# Fitting an antibody to a mixed surface on a bacterial plasmid stabilization protein

The site on this bacterial plasmid stabilization protein sets nonpolar side chains close beside lysines, histidines and acids. A binder has to cover the oily parts without leaving a charge or polar group stranded away from water. No experimental measurements are used here, so every structure and binding effect is a computational prediction.

Target sequence: MNKLVLSPSFRKAYKKIVGKIPLLQEQIDSSIKLLEKDIYDVKLKTHKLSGDLLGCYACSCGYDCRIIFTVEENNNNQTILLITIGTHDEVY

Starting antibody Fv: VH: EVQLVESGPGLVKPSETLSLTCTVSRFTSDMYADTWIRQPPGKGLEWIGGIAEDGSTDYSSWAKSRVTISVDTSKNQFSLKLSSVTAADTAVYYCAREELDYESGKYKSFLWGQGTLVTVSS VL: DIQMTQSPSSLSASVGDRVTITCQSIKSASYIRLGWYQQKPGKAPKLLIYEASKLQSGVPSRFSGSGSGTDFTLTISSLQPEDFATYYCAGREFGSFRWTFGQGTKVEIK

In silico complex, binder last:
């Protein structure tokens, strides 16, 4: 199991989105659970970012919703830092 | 050219099941959601339900008890079954596909079929 | 279930008029993906505007859209003869593919 760390910015974005779109909560929580297991689960559509977001990854948390995160590797385990969440225009 | 085509019977008897198929004539590696919309004669557009590429479904509240949307990925088709029809189900039925960029989720297209009239009559 | 309230239900206008149609949602524009469609009798709806304000390829620039708060607007800056049609808004929440249509606005020749 990967170690998950929720940044303050992620916690703020999560509360804002779930407050406005409660139905998206299950999709977001499911994606977080998959990240804990395997960041390359096919359902996540995980990919590396470039430009200003070099060193970050993005994954799907709903139809057009994305989570931005970083990965720190320690031998057989990974630490996943959740940075933010939103739509294409909000996070890219 | 033509990218989505509805097919199925144009006449259905009351209490029977309306069955339509949408054939998509293009391949995409993008994300997408396939949907059915209908329009009763002289009235507005009504979303029925849809199915995304990952198999997840969603339906309008009236449709949940009577509608099934399914896919046949080998034929690039998706289908609508609407049970227990009445005259109120007479409408033009459209299939449509919204496509988003696979990785970013950025909008790419929203394609509609030409529509097919289904009449519910004895 | 998003509710989309479209107004007016119909209007009469002359060629060259500026036409404005509105759509109102319970949710703010930042959480709704909204499109505007044109439909002529016997034809499928044609997408004009996506994501509230973005012009679909091949659509004349006299069409524009905006969204602020819970209000979304379609504007035709100078009505042309081919623009007499019925117009619909359609909205979904981001993260969802559940669409809701407004009731439609019929634009008729004066």
């Amino acid at each position: 199991m990967n170690k998950l760390v929720l940044s303050p910015s992620f916690r703020k974005a999560y509360k804002k989105i779930v407050g406005k779109i409660p139905l998206l909560q299950e999709q977001i929580d499911s994606s977080i659970k998959l990240l804990e297991k395997d960041i390359y689960d096919v359902k996540l559509k995980t990919h590396k970012l470039s430009g200003d977001l070099l060193g970050c990854y993005a994954c799907s948390c709903g139809y057009d919703c994305r989570i931005i995160f970083t990965v720190e590797e320690n031998n057989n385990n990974q630490t996943i830092l959740l940075i933010t969440i939103g739509t294409h225009d909000e996070v890219y | 050219e033509v990218q989505l085509v509805e097919s199925g019977p144009g006449l259905v008897k009351p209490s029977e099941t309306l069955s339509l198929t949408c054939t998509v004539s293009r391949f995409t590696s993008d994300m997408y959601a396939d949907t059915w919309i209908r329009q009763p004669p002289g009235k507005g557009l009504e979303w029925i339900g849809g199915i995304a590429e990952d198999g997840s479904t969603d339906y309008s509240s009236w449709a949940k008890s009577r509608v099934t949307i399914s896919v046949d990925t080998s034929k690039n088709q998706f289908s609508l079954k609407l049970s227990s029809v009445t005259a109120a189900d007479t409408a033009v039925y459209y299939c449509a596909r919204e496509e988003l960029d696979y990785e970013s989720g950025k909008y790419k297209s929203f394609l509609w079929g030409q529509g097919t009239l289904v009449t519910v009559s004895s | 279930d998003i509710q989309m309230t479209q107004s007016p239900s119909s209007l009469s206008a002359s060629v060259g008029d500026r036409v404005t149609i509105t759509c109102q949602s319970i949710k703010s524009a930042s959480y709704i993906r909204l499109g505007w469609y044109q439909q002529k009798p016997g034809k499928a709806p044609k997408l004009l505007i996506y994501e509230a304000s973005k012009l679909q390829s091949g659509v004349p620039s006299r069409f524009s859209g905006s969204g602020s708060g819970t209000d979304f607007t379609l504007t035709i800056s100078s009505l042309q003869p081919e623009d007499f049609a019925t117009y619909y808004c359609a909205g979904r929440e981001f993260g969802s593919f559940r669409w809701t249509f407004g009731q439609g606005t019929k634009v008729e020749i004066k």

Binder residues carry HC (heavy chain) or LC (light chain), and unprefixed residues belong to the target. Numbering is sequential along each chain. Each trial mutates the running best, initially the starting design.

## The heavy chain around K45 and Y63

Would HC M31T with HC E53Y strengthen the predicted grip on the target?

Result: Yes, modelled binding strengthens, and both mutations enter the running best. In CDR-H1, HC M31 lies against K45 and Y63, whereas threonine only grazes Y63 and R66. In CDR-H2, HC 53 trades its salt bridge with K45 for tyrosine packing. A ring along the lysine's hydrocarbon stem may be worth more than the ion pair, though neither mutation is tested alone.

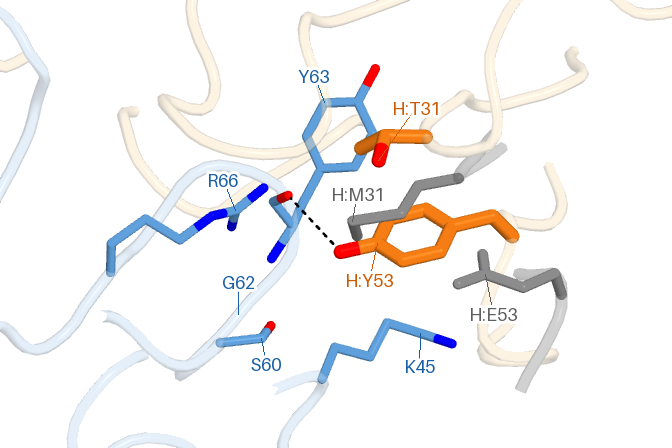
HC E53Y and HC M31T near K45, Y63 and R66, with old side chains gray, new ones orange and target residues blue. Only one of the repeated predictions is pictured each time, with dashes for its possible hydrogen bonds; some don't hold up in repeat predictions, and the text doesn't count them.

Is the HC L100R variant predicted to bind worse than the running best?

Result: Yes, far worse. Arginine at this CDR-H3 position keeps leucine's contacts with Y63 and D64, and hydrogen bonds appear elsewhere, so the contacts alone do not explain the loss. It forms no salt bridge with D64, and may be burying an unpaired charge.

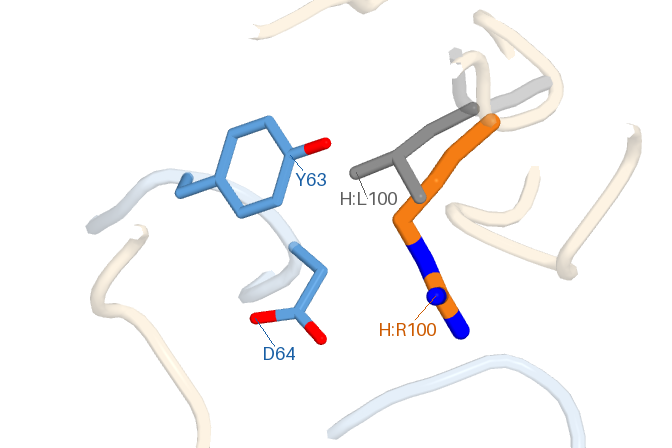
HC L100R beside Y63 and D64.

## The rim and the HC contacts near H47

Could you tell me whether HC K106N with LC Y31Q improves predicted affinity?

Result: No, it drops sharply. Beforehand, HC K106 rests against H88, and LC Y31 in CDR-L1 covers K16, K20 and I21. The variant cannot be placed reliably on the target. Two smaller amides plausibly offer too little nonpolar surface.

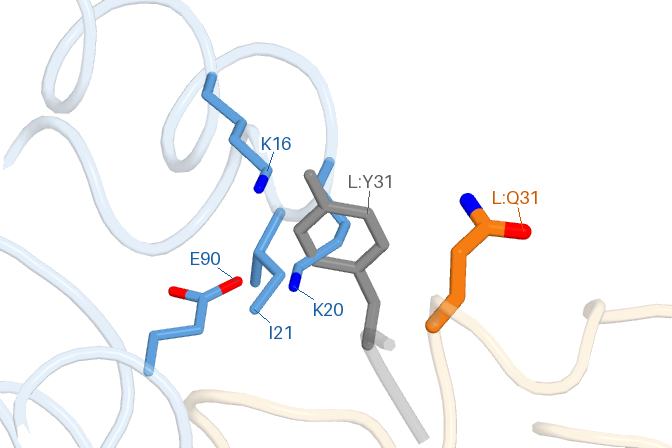
LC Y31Q near K16, K20, I21 and E90.

Would HC Y53R with HC Y102F tighten the modelled grip?

Result: No, it weakens greatly. HC Y53 lies along K45, while HC Y102 in CDR-H3 touches K45 and H47 and hydrogen-bonds to the K45 backbone. Phenylalanine lacks the hydroxyl for that bond, and arginine would bring like charge toward K45. Either could matter, but no dependable pose emerges to check.

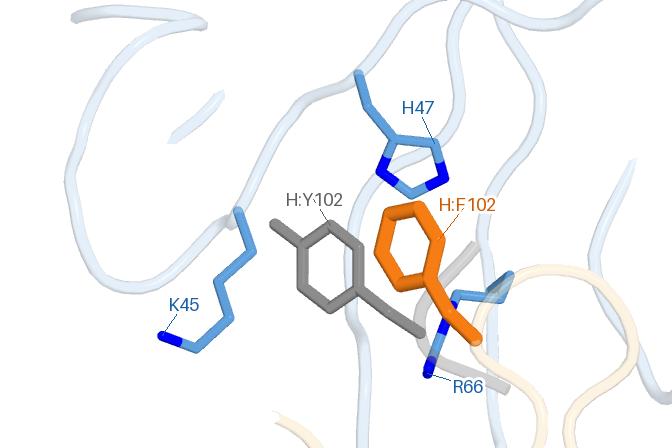
HC Y102F laid onto the earlier design's pose, with K45, H47 and R66.

Is HC T31W with HC E103K a worse binder in the model?

Result: Yes, much worse. HC T31 only brushes the target, while HC E103 lies against H47 and hydrogen-bonds through its backbone to H47 and Y92. The variant's placement is uncertain. Tryptophan may crowd the interface, or lysine may be unwelcome near K48.

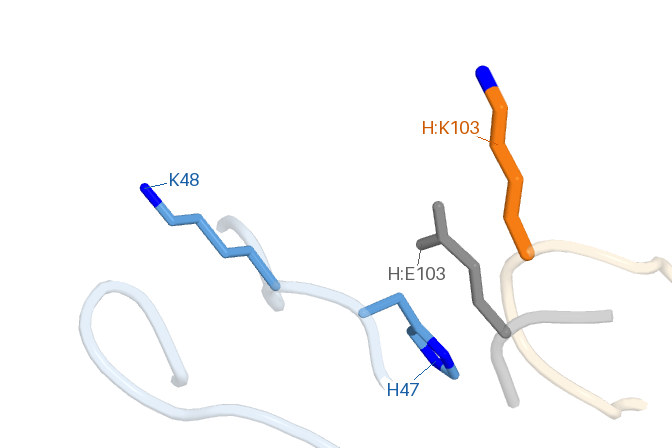
HC E103K laid onto the earlier design's pose, beside H47 and K48.

## CDR-L3 and its surroundings

Does LC S96D with LC F97I improve computed affinity?

Result: No, affinity drops. Aspartate, like serine, hardly reaches Y63 and D64, and isoleucine keeps phenylalanine's contact with Y63. HC K106 loses touch with H88. These small shifts explain little, although an added acid near D64 could be unfavorable.

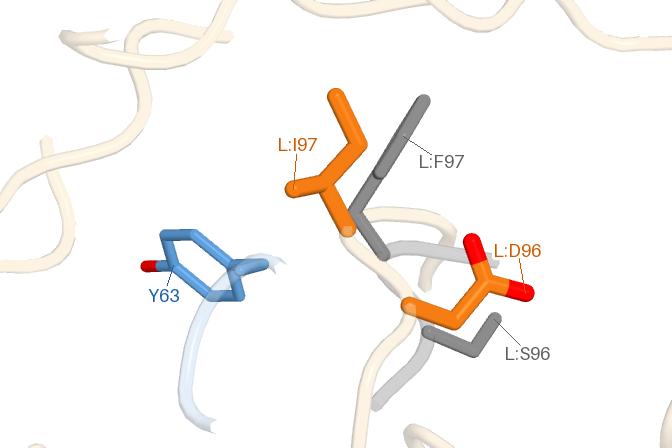
LC S96D and LC F97I near Y63.

Would HC D101S with LC S96E strengthen predicted binding?

Result: No, it weakens substantially. Originally HC D101 skims R66, and LC S96 skims Y63 and D64. The variant docks differently, with HC S101 against K3 and LC E96 in a salt bridge with K15. That new ion pair belongs to another arrangement and says little about the original site.

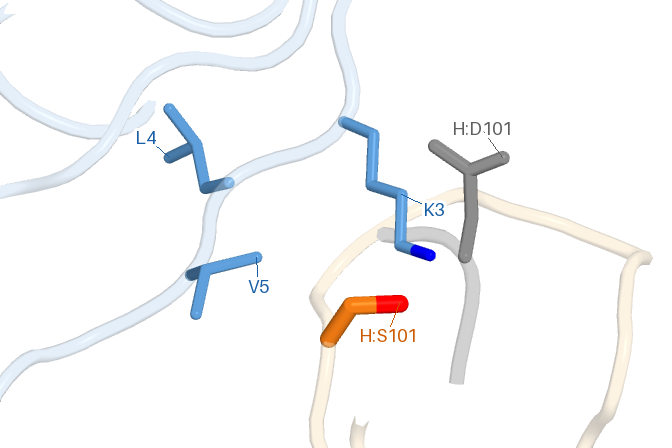
HC D101S near K3, L4 and V5, with the old binder laid onto the new pose.

Is LC S96L with LC F97P expected to bind worse than the running best?

Result: No, it is better, and both mutations carry forward. Leucine reaches I21, L23 and L24, where serine made almost no contact with the target. Proline gives up the contact with Y63, while HC A52 gains one. Covering the nonpolar patch is a likely benefit, but proline may also help by shaping the loop.

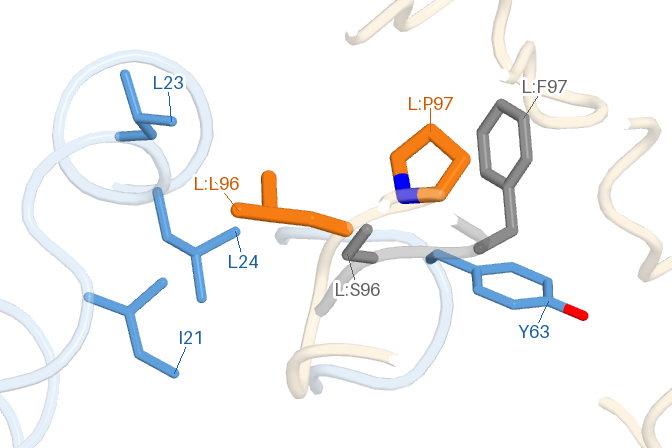
LC S96L and LC F97P with I21, L23, L24 and Y63.

Could you tell me whether LC F94S raises modelled affinity?

Result: No, it falls steeply. The phenylalanine nestles among I17, I21, L24, D64, C65, G86 and T87, and with serine there is no trustworthy pose. This single mutation suggests that the ring anchors the loop in a pocket serine cannot fill.

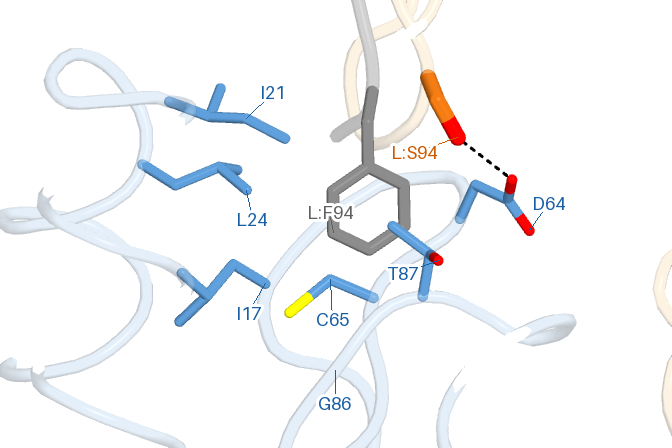
LC F94S amid I17, I21, L24, D64, C65, G86 and T87.

## The heavy chain around Y63 and Q27

Would HC L100R strengthen the predicted grip now that CDR-L3 has changed?

Result: No, it again weakens greatly. Leucine still lies against Y63 and D64, and this time the arginine variant has no reliable placement. The same outcome in two backgrounds suggests a preference for a compact, uncharged side chain.

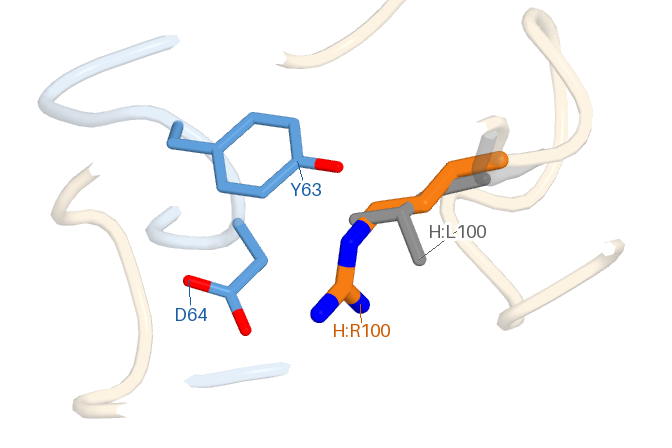
HC L100R laid onto the earlier design's pose, beside Y63 and D64.

Is the HC D54N variant computed to bind worse?

Result: No, it is better and becomes the running best. Both aspartate and asparagine at this CDR-H2 position hydrogen-bond to Q27, so the contacts do not explain the gain. A neutral amide may keep the bond while costing less to draw out of water.

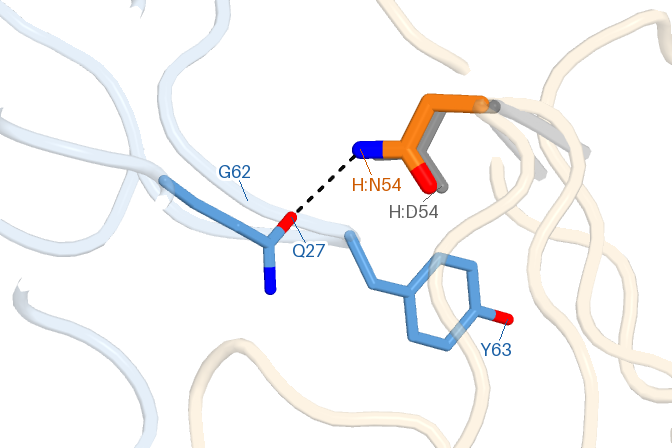
HC D54N near Q27, G62 and Y63.

Does HC A33V with HC Y53T improve predicted affinity?

Result: No, it drops a long way. Valine keeps alanine's contact with Y63 in CDR-H1, but threonine loses the tyrosine's hold on K45 and Y63. New polar links from HC D30 and HC T31 to K45 do not compensate. The missing ring is a plausible cause, though valine's extra bulk may contribute.

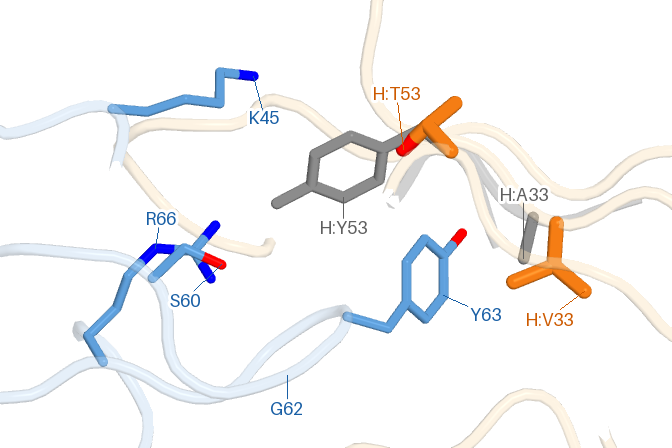
HC Y53T and HC A33V near K45, S60, Y63 and R66.

## Polar contacts and aromatic rings across both chains

Would HC E103R with LC R33S strengthen the modelled grip?

Result: No, it weakens. Arginine at HC 103 stays against H47, but a hydrogen bond to the K48 backbone replaces the one with H88. Serine at LC 33 in CDR-L1 loses the salt bridge with D64, perhaps leaving that acid less well compensated.

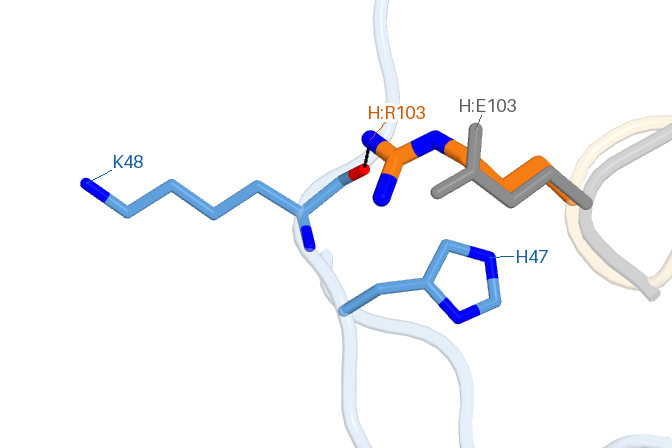
HC E103R beside H47 and K48.

Is HC E98L with LC Y31R predicted to be the poorer binder?

Result: Yes, by a wide margin. HC E98 in CDR-H3 holds Y63 through side-chain and backbone hydrogen bonds, and leucine cannot supply the former. Arginine at LC 31 would replace a ring with positive charge beside K16 and K20. With no convincing pose, both explanations remain inferences.

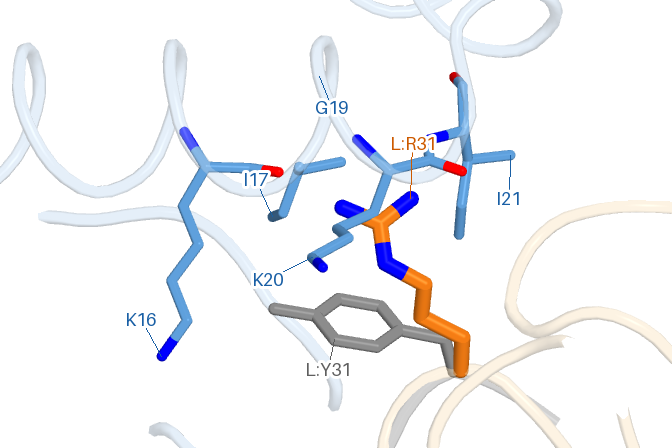
LC Y31R laid onto the earlier design's pose, near K16, K20 and I21.

Could you tell me whether HC N54I with LC F94Y improves expected affinity?

Result: No, it drops heavily. Isoleucine cannot reproduce the hydrogen bond from HC N54 to Q27, and tyrosine would add a hydroxyl to the largely nonpolar pocket around LC F94. The variant cannot be positioned with confidence, and the two effects are not separated.

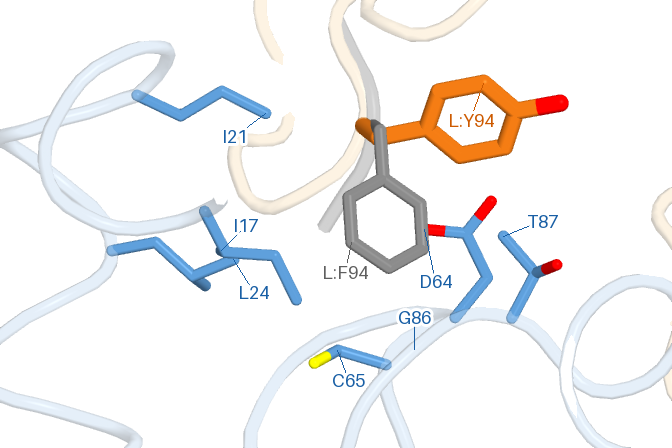
LC F94Y laid onto the earlier design's pose, among I17, I21, L24, C65 and T87.

## What the target asks of a binder

The overall best design carries HC M31T, HC E53Y, HC D54N, LC S96L and LC F97P. It is predicted to bind far better than the start, with a confidently modelled interface.

Final sequence: VH: EVQLVESGPGLVKPSETLSLTCTVSRFTSDTYADTWIRQPPGKGLEWIGGIAYNGSTDYSSWAKSRVTISVDTSKNQFSLKLSSVTAADTAVYYCAREELDYESGKYKSFLWGQGTLVTVSS VL: DIQMTQSPSSLSASVGDRVTITCQSIKSASYIRLGWYQQKPGKAPKLLIYEASKLQSGVPSRFSGSGSGTDFTLTISSLQPEDFATYYCAGREFGLPRWTFGQGTKVEIK

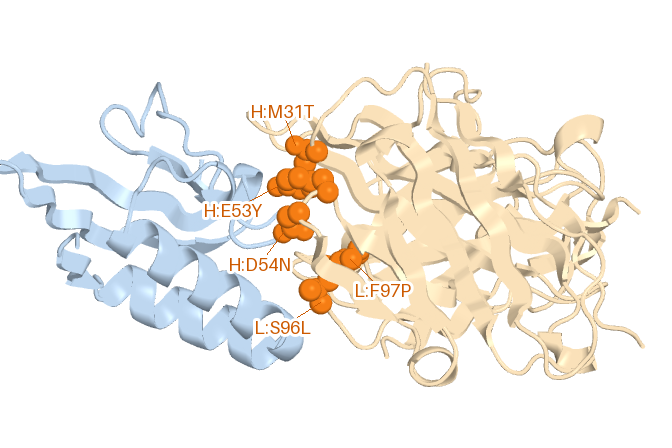
The final complex, with the target pale blue, the binder pale orange and side chains that differ from the start as orange spheres.

The predictions favor nonpolar coverage of the surface around I21 and L24, with phenylalanine at LC 94, leucine at LC 96 and tyrosine at LC 31. Around Y63 and K45, they favor leucine at HC 100, tyrosines at HC 53 and HC 102, and hydrogen bonding from HC E98. A neutral amide at HC 54 suits Q27, while LC R33 and LC R92 pair with D64.

Single mutations give the clearest evidence: keep the ring at LC 94, prefer asparagine to aspartate at HC 54, and avoid arginine at HC 100. Paired mutations argue more tentatively against acids at LC 96 and positive charge at HC 53, HC 103 or LC 31.